Designing a minibinder against a Mut7-C RNAse domain protein

The target is a Mut7-C RNAse domain-containing protein from Thermoprotei.

Target sequence: MKFIADSMLGDVARWLRMLGYDTLYSRSIKDHEILRIAERDDRVILTRDISLVRRARKRGLRAILIDSTEIVDVLTKISLKTGIEVKFKEKETRCPYCNTLLVIITKAEALSFVPPSVGAKYDKFWKCPKCGKIYWQGNHWRTINEIIEKVNKNVISIKSTNLRRGVRDGGGHRSQ

Starting binder: MPPLDDEDFEYYLFFYYQALKGDPDLEVALEAVEFFGAYGEETLRAFLRYVRRHLSRRAQRVVRRAYRRWRRRQ

In silico complex, binder last:
């Protein structure tokens, strides 16, 4: 699953990249470029602009209207509409800044790029081979994991509600 | 360490912002202050300014506690 986000959705793009999804984003990207790239690369468009959603759908492209400012709500909606997994996958995570697949590196390789206190505390590091940024799972990851858990709880809850409301008629209508 | 450039600052700020926006935790705030402080006073001030402008008053108090604790260790 590949995405392209409009200029207002930098945080959403960074989250999707961290979760392992190829997501194009630029502060300066224009609507016509979004439409062209989404069509060329088969990307789901993420936007706050309903007129861009309508234009995309008129072209047969997939678009999701992002109408919440809360990342839990946003990721829940994207997961429900696209079926993506919302979990950290250490071998598939992407640089939140530049979208490049991250590489796991040794502690020895990381030490010259991070503060000594980070190097002393942590043993697993990722590096972006394009921009050189280094990542680790510090104390800030407790909150990141809580957000991921809330999203997955919401997805499960909404799917359960849809089943009770007759998406599945107890086996009367759905034979498979 | 040399100061962070704007790209690196914005990148690391994203993760600490997410953590401190939700349920501000002294351990997270200590790690953030320690991390940005390692890149010098200018970088740390930029982080502290961001906290004052964009995070809750509770997060500001927790980060201030972290800053005072970190400074005593210097």
């Amino acid at each position: 699953m590949k995405f392209i986000a409009d200029s207002m959705l930098g945080d959403v793009a960074r989250w999707l990249r961290m979760l392992g999804y190829d997501t194009l984003y630029s502060r300066s990207i224009k609507d016509h470029e979004i439409l062209r790239i989404a069509e060329r690369d088969d990307r789901v468009i993420l936007t706050r602009d309903i007129s861009l959603v309508r234009r995309a759908r008129k072209r047969g492209l997939r678009a999701i209207l992002i109408d919440s400012t809360e990342i839990v709500d946003v990721l829940t909606k994207i997961s429900l509409k696209t079926g993506i997994e919302v979990k950290f996958k250490e071998k598939e995570t992407r640089c939140p800044y530049c979208n490049t697949l991250l590489v796991i590196i040794t502690k020895a390789e990381a030490l010259s790029f991070v503060p000594p206190s980070v190097g002393a505390k942590y043993d697993k590091f990722w590096k972006c081979p394009k921009c050189g940024k280094i990542y680790w799972q510090g104390n800030h990851w407790r909150t990141i994991n809580e957000i991921i858990e809330k999203v997955n709880k919401n997805v499960i809850s909404i799917k359960s509600t849809n089943l009770r409301r007759g998406v599945r008629d107890g086996g009367g209508h759905r034979s498979q | 360490m040399p100061p962070l450039d704007d790209e690196d600052f914005e990148y690391y700020l994203f993760f600490y912002y997410q953590a401190l926006k939700g349920d501000p935790d002294l351990e997270v705030a200590l790690e953030a202050v320690e991390f940005f402080g390692a890149y010098g006073e200018e970088t740390l001030r930029a982080f502290l300014r961001y906290v004052r402008r964009h995070l809750s008053r509770r997060a500001q108090r927790v980060v201030r506690r972290a800053y005072r604790r970190w400074r005593r260790r210097q």

All structures here are computed, and every change in binding reflects how a prediction model scores that variant's interface, not a measurement.

The first design carries D8Q and is a poorer predicted binder than the start. Asp8, in the binder's first helix, forms a salt bridge with target Lys133. Glutamine is polar but uncharged, and with it the complex has no reliable pose. The negative charge probably matters, and Asp8 stays.

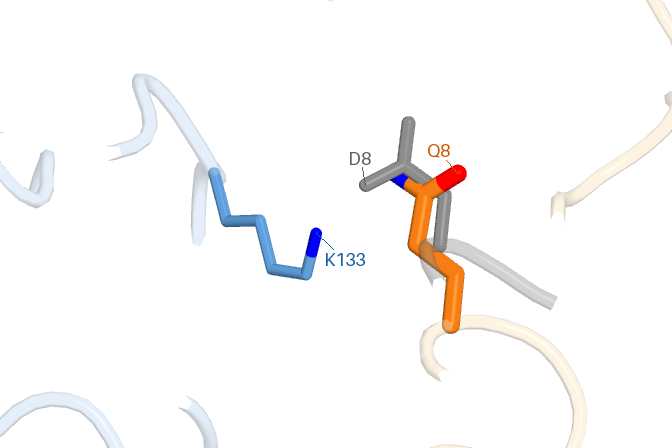
D8Q beside target Lys133, with the old side chain gray, the new one orange and target residues blue. In every panel, a dashed line is a polar contact in that particular model; the discussion ignores those that don't recur across predictions.

With D23N, computed binding goes up sharply. The position lies in the loop after the first helix, and neither side chain holds a steady contact with the target. Elsewhere, binder Tyr11 shifts from target Tyr135 to Ile134, gaining a backbone hydrogen bond there as binder Tyr12 loses one. Removing a charge may help the loop settle, but the contacts do not explain so large a gain. This becomes the best design so far.

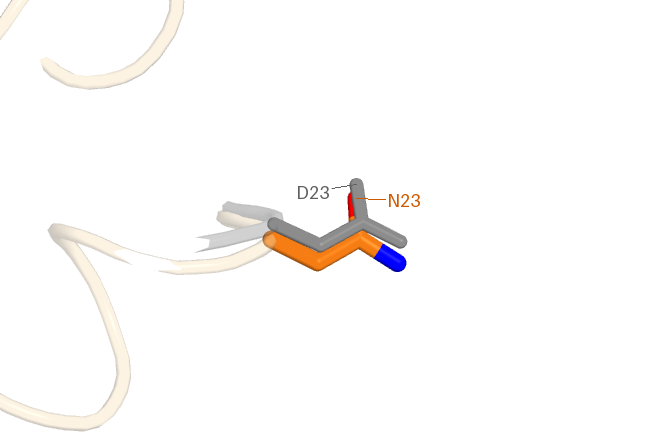
D23N, with no target residue close enough to be drawn.

F15L, added to that design, is predicted to be very damaging. Phe15, in the first helix, rests against target Pro96, Tyr135 and His140, and with leucine the binder cannot be placed with confidence. Leucine is also hydrophobic, so this ring-lined site seems to need the size or flat face of phenylalanine.

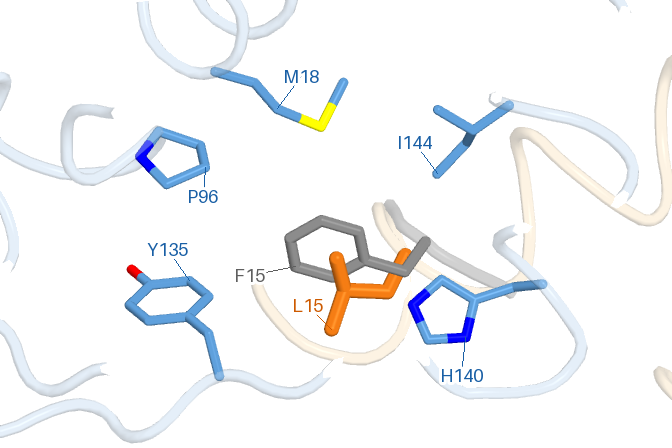
F15L among target Met18, Pro96, Tyr135, His140 and Ile144.

Next door, F14Q makes the design far inferior by the score. The binder's Phe14 lies against Asp11, Arg14 and Trp15 on a target helix. Glutamine might seem to suit such charged neighbours, yet the pose becomes uncertain. Arginine and tryptophan both pack well against aromatic rings, which is probably what the amide fails to replace.

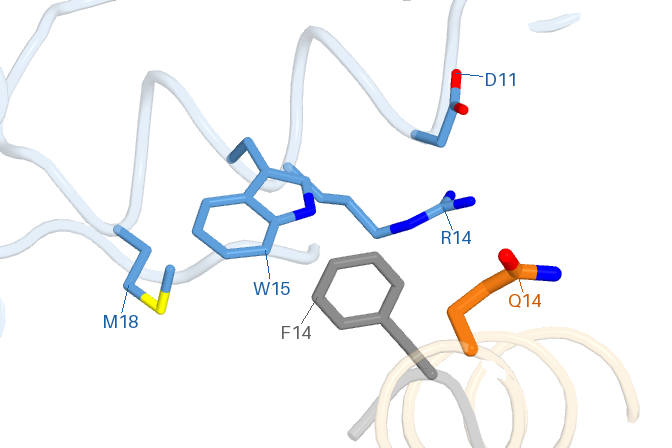
F14Q with target Asp11, Arg14, Trp15 and Met18.

Y12L also sends computed binding steeply down. Tyr12, on the same binder helix, packs against target Trp136, while the leucine variant yields no dependable pose. A shorter, branched side chain is likely a poor partner for the broad indole. The binder keeps its rings at 12, 14 and 15.

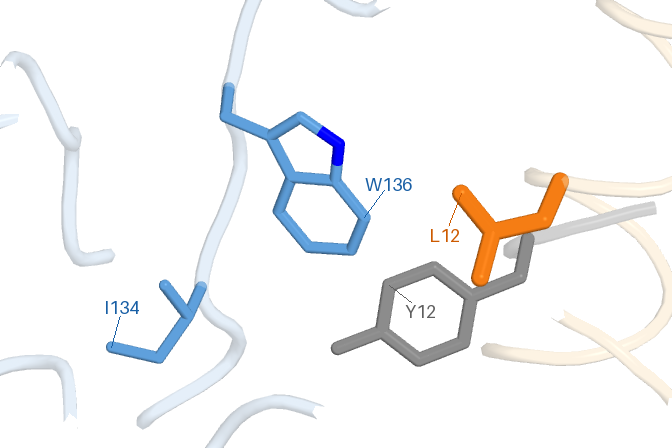
Y12L near target Ile134 and Trp136.

Back in the loop, N23Y gives a much poorer predicted binder. Where asparagine has no steady partner, tyrosine reaches target Arg142, Thr143 and Glu146, and hydrogen-bonds to that glutamate. Meanwhile binder Tyr11 loses target Lys133 and Ile134 and returns to Tyr135. The new contacts may come at the cost of how the first helix sits, and Asn23 is retained.

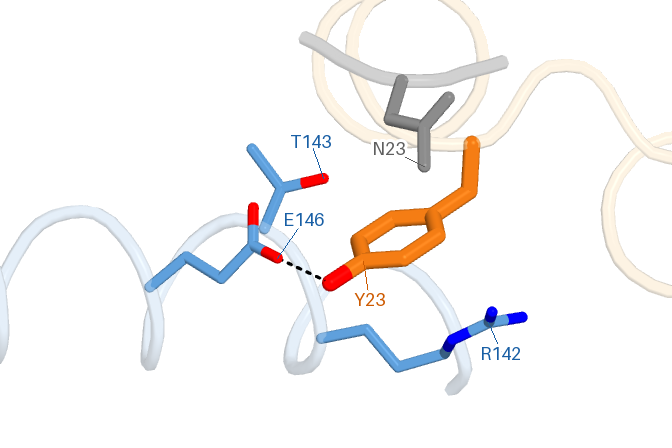
N23Y with target Arg142, Thr143 and Glu146.

The modelled interface deteriorates badly with D8W. Tryptophan can lie against target Lys133 but cannot form the salt bridge that aspartate does. Along the helix, binder Tyr11 loses target Ile134, and binder Gln18 loses target Trp15. Both neutral replacements fare worse than Asp8, which suggests that packing is no substitute for charge here.

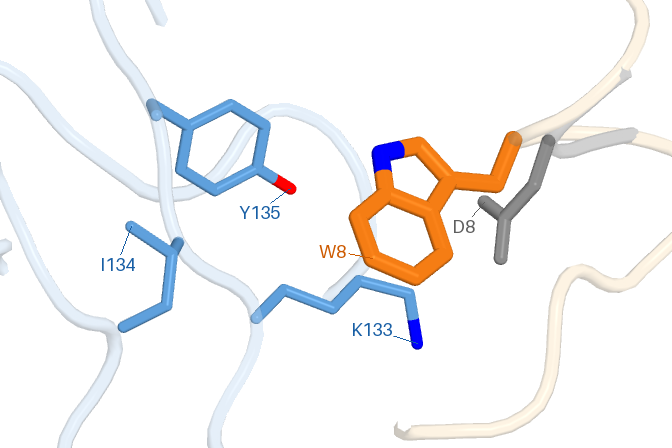
D8W near target Lys133, Ile134 and Tyr135, with the old binder laid onto the new pose.

F35N, in the binder's second helix, is inferior by the score. Phe35 covers target Pro115 and Trp136. Asparagine keeps Trp136, touches Val118 and hydrogen-bonds to Lys121 and Tyr122, but lets go of the proline, and binder Tyr11 again loses target Lys133 and Ile134. Hydrogen bonds that water could also supply probably do not repay the lost nonpolar cover, so Phe35 remains.

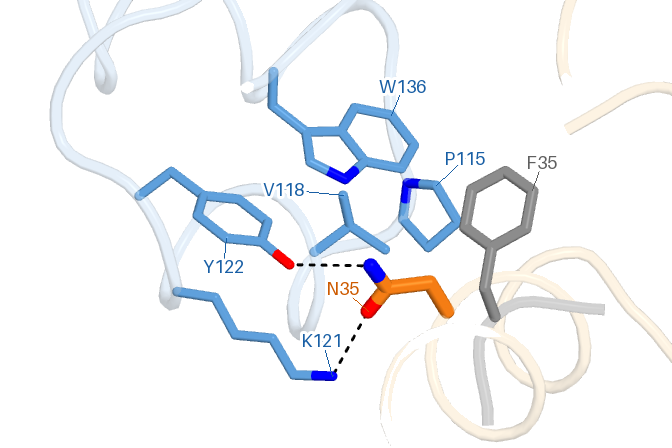
F35N with target Pro115, Val118, Lys121, Tyr122 and Trp136.

G22F is predicted to be advantageous. Glycine, at the end of the first helix, makes no lasting contact. Phenylalanine reaches target Val72, Thr143, Ile147 and Lys150, with no contacts lost elsewhere. The valine and isoleucine offer a hydrophobic patch, and covering it is the likely source of the gain. The best design so far now carries D23N and G22F.

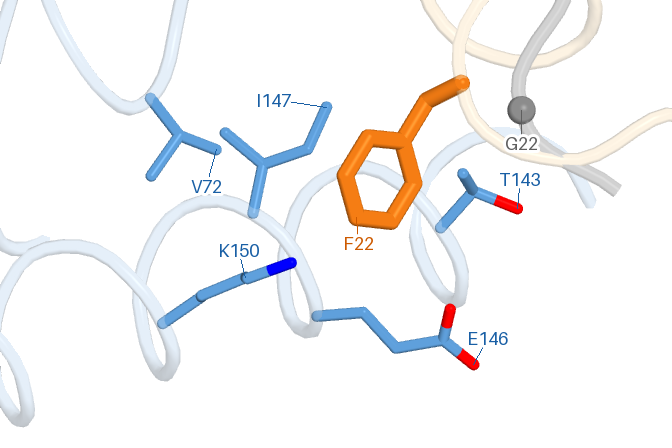
G22F with target Val72, Thr143, Glu146, Ile147 and Lys150.

N23Y is tried again, now beside Phe22, and computed binding drops heavily. In this background asparagine only grazes target Thr143 and Glu146, and tyrosine packs against Thr143 alone. Binder Tyr11 once more trades target Ile134 for Tyr135. The loop appears to prefer a small, neutral residue in either background, and Asn23 stays.

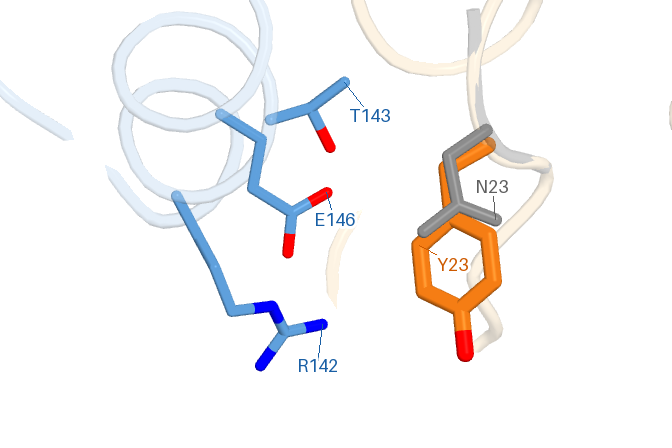
N23Y in the Phe22 background, near target Arg142, Thr143 and Glu146.

The modelled interface improves with Y11I, in the first helix. Tyrosine touches target Pro96, Lys133 and Ile134 and hydrogen-bonds to the Ile134 backbone. Isoleucine gives up Ile134 but nestles among Arg14, Pro96, Tyr97, Lys133 and Tyr135. Binder Tyr12 takes over the backbone hydrogen bond, and binder Glu10 gains a salt bridge to target Arg14. The compact side chain seems to fit this hollow better and let its neighbours engage. Y11I joins the best design so far.

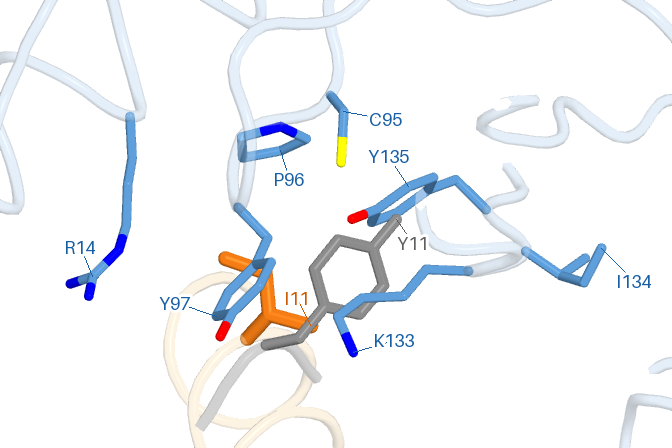
Y11I among target Arg14, Pro96, Tyr97, Lys133, Ile134 and Tyr135.

E31D is predicted to be tolerated, with essentially no change. Glu31, in the second helix, forms a salt bridge with target Lys121 and hydrogen bonds with Tyr122 and the Asn139 backbone. The shorter aspartate loses Tyr122 but keeps the salt bridge and still hydrogen-bonds to Asn139, which apparently suffices. With nothing gained, the edit is not carried forward.

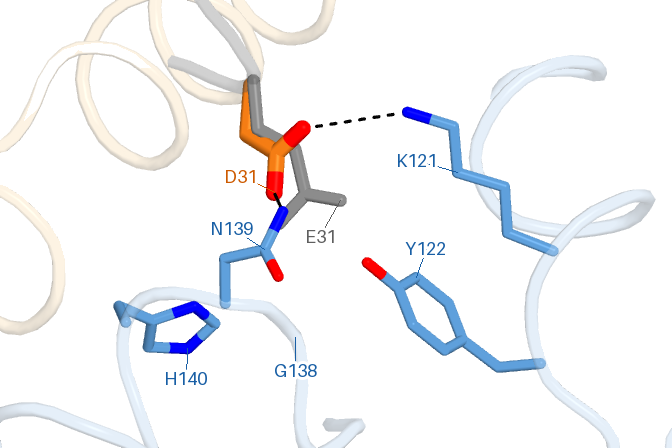
E31D with target Lys121, Tyr122, Asn139 and His140.

E7F makes a poorer predicted binder. Early in the first helix, Glu7 packs against and hydrogen-bonds to target Tyr97, and pairs with Lys133. Phenylalanine preserves only the packing, so the polar interactions appear to count, and the edit is dropped.

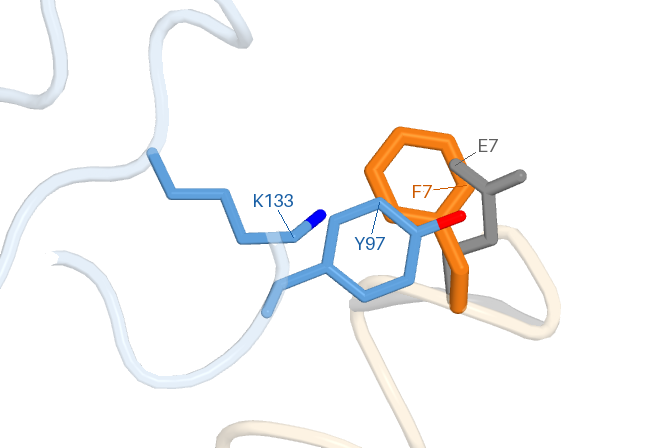
E7F beside target Tyr97 and Lys133.

With E7D, computed binding stays about level. Aspartate keeps both the packing and the hydrogen bond with target Tyr97 but loses the salt bridge to Lys133. Set beside the phenylalanine result, this suggests that the hydrogen bond, or simply an acidic group, matters more than that particular bridge. Glu7 is kept.

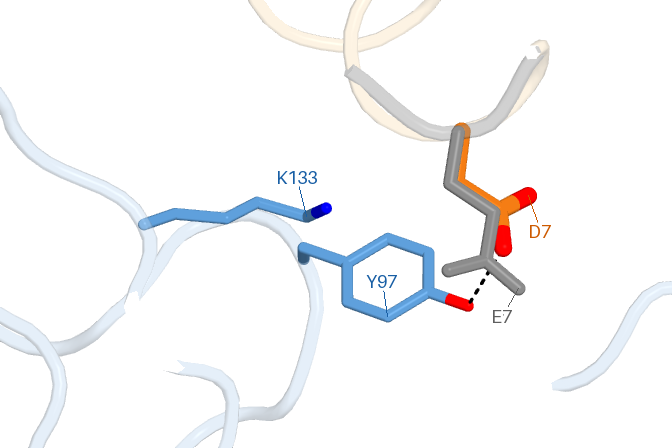
E7D beside target Tyr97 and Lys133.

Computed binding goes down with I11F. Phenylalanine holds target Pro96, Tyr97 and Lys133 but misses Arg14 and Tyr135, which isoleucine reaches. The salt bridges from binder Glu7 and Glu31 also disappear. Since isoleucine outdoes both tyrosine and phenylalanine, the ring's shape is a likelier problem than the hydroxyl, and Ile11 stays.

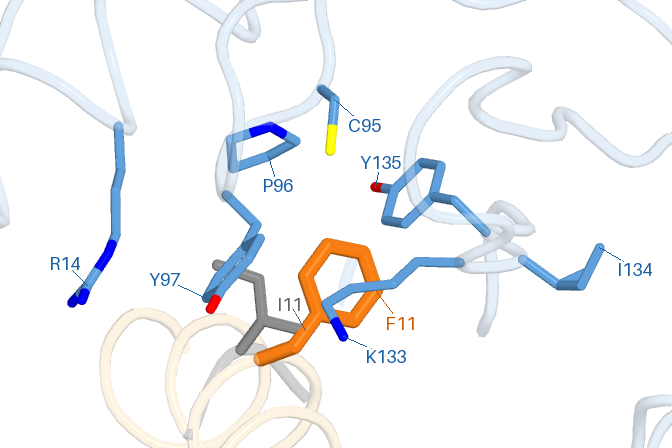
I11F among target Arg14, Pro96, Tyr97, Lys133 and Tyr135.

Y17F leaves the design about equal by the score. Tyr17, in the first helix, only brushes target Asp11, and phenylalanine has no stable contact. Small rearrangements occur at the binder's N terminus and second helix, but the hydroxyl itself seems to contribute little. The edit is not adopted.

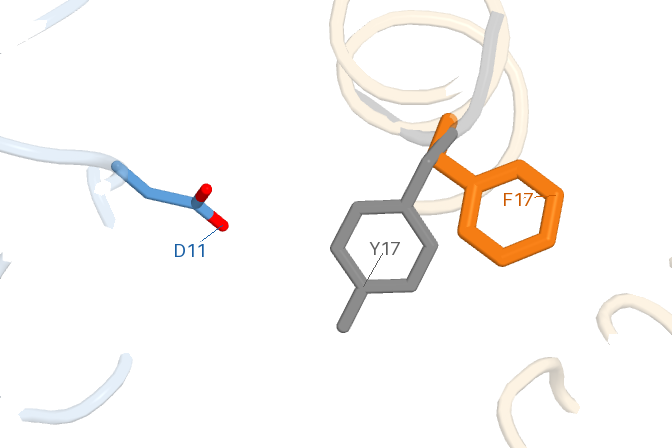
Y17F near target Asp11.

E31L is predicted to be damaging. Leucine still touches target Asn139 but cannot make glutamate's salt bridge to Lys121 or its hydrogen bonds. Binder Phe15 and Ala19 also lose target His140. Given that aspartate is tolerated, this polar site probably needs a carboxylate more than a particular length, and Glu31 remains.

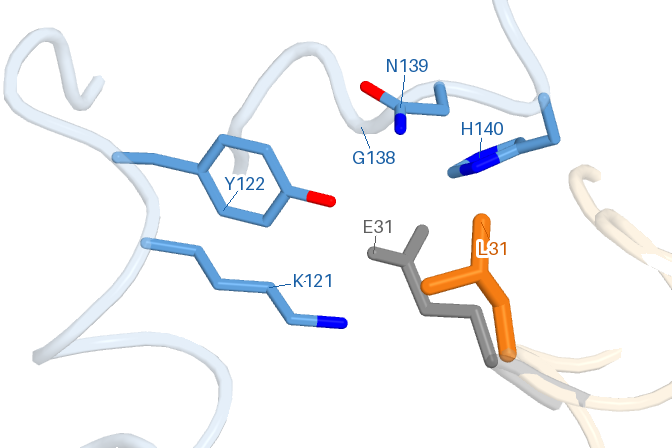
E31L with target Lys121, Tyr122, Asn139 and His140.

With F14Y, the modelled interface deteriorates severely. Tyrosine keeps phenylalanine's contacts with target Asp11, Arg14 and Trp15 and adds a hydrogen bond to Trp15. However, binder Ile11 and Phe15 both lose target Tyr135, and Phe15 loses His140 too. Accommodating the hydroxyl may nudge the helix out of place. Together with the glutamine result, this points to a need for a nonpolar ring, and Phe14 is kept.

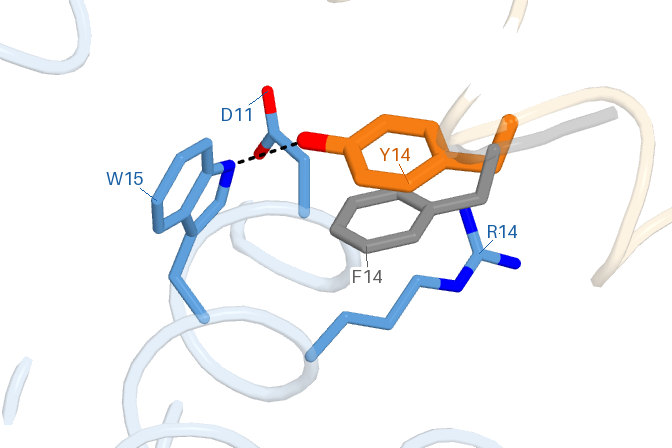
F14Y with target Asp11, Arg14 and Trp15.

The best design overall combines Y11I, G22F and D23N. It is a far better predicted binder than the start, and its interface is modelled with confidence.

Final binder: MPPLDDEDFEIYLFFYYQALKFNPDLEVALEAVEFFGAYGEETLRAFLRYVRRHLSRRAQRVVRRAYRRWRRRQ

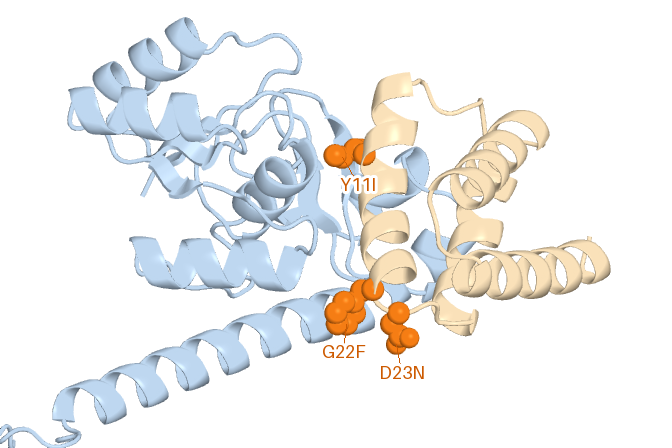
The final complex, with the target pale blue, the binder pale orange and the side chains that differ from the start as orange spheres.

Against this target, the predictions favor an interface carried mainly by the binder's first helix, with side chains matched closely by shape. They favor Tyr12 against target Trp136, Phe14 against target Arg14 and Trp15, and Phe15 against target Pro96, Tyr135 and His140. Position 11 does best with a compact, branched hydrophobe, while phenylalanine at 22 extends the interface to target Val72 and Ile147. On the second helix, Phe35 supplies nonpolar cover for target Pro115 and Trp136.

Around that core, the predictions favor acids at binder position 7 for target Tyr97, at 8 for Lys133 and at 31 for Lys121 and Asn139, with either glutamate or aspartate serving at 7 and 31. Loop position 23 does best as asparagine despite scarcely meeting the target, and position 17 accepts tyrosine or phenylalanine. The changes to avoid are neutralizing those acids, putting leucine at 12 or 15, adding a polar group at 14 or 35, and placing a ring at 11 or 23, even when the edit brings a new hydrogen bond.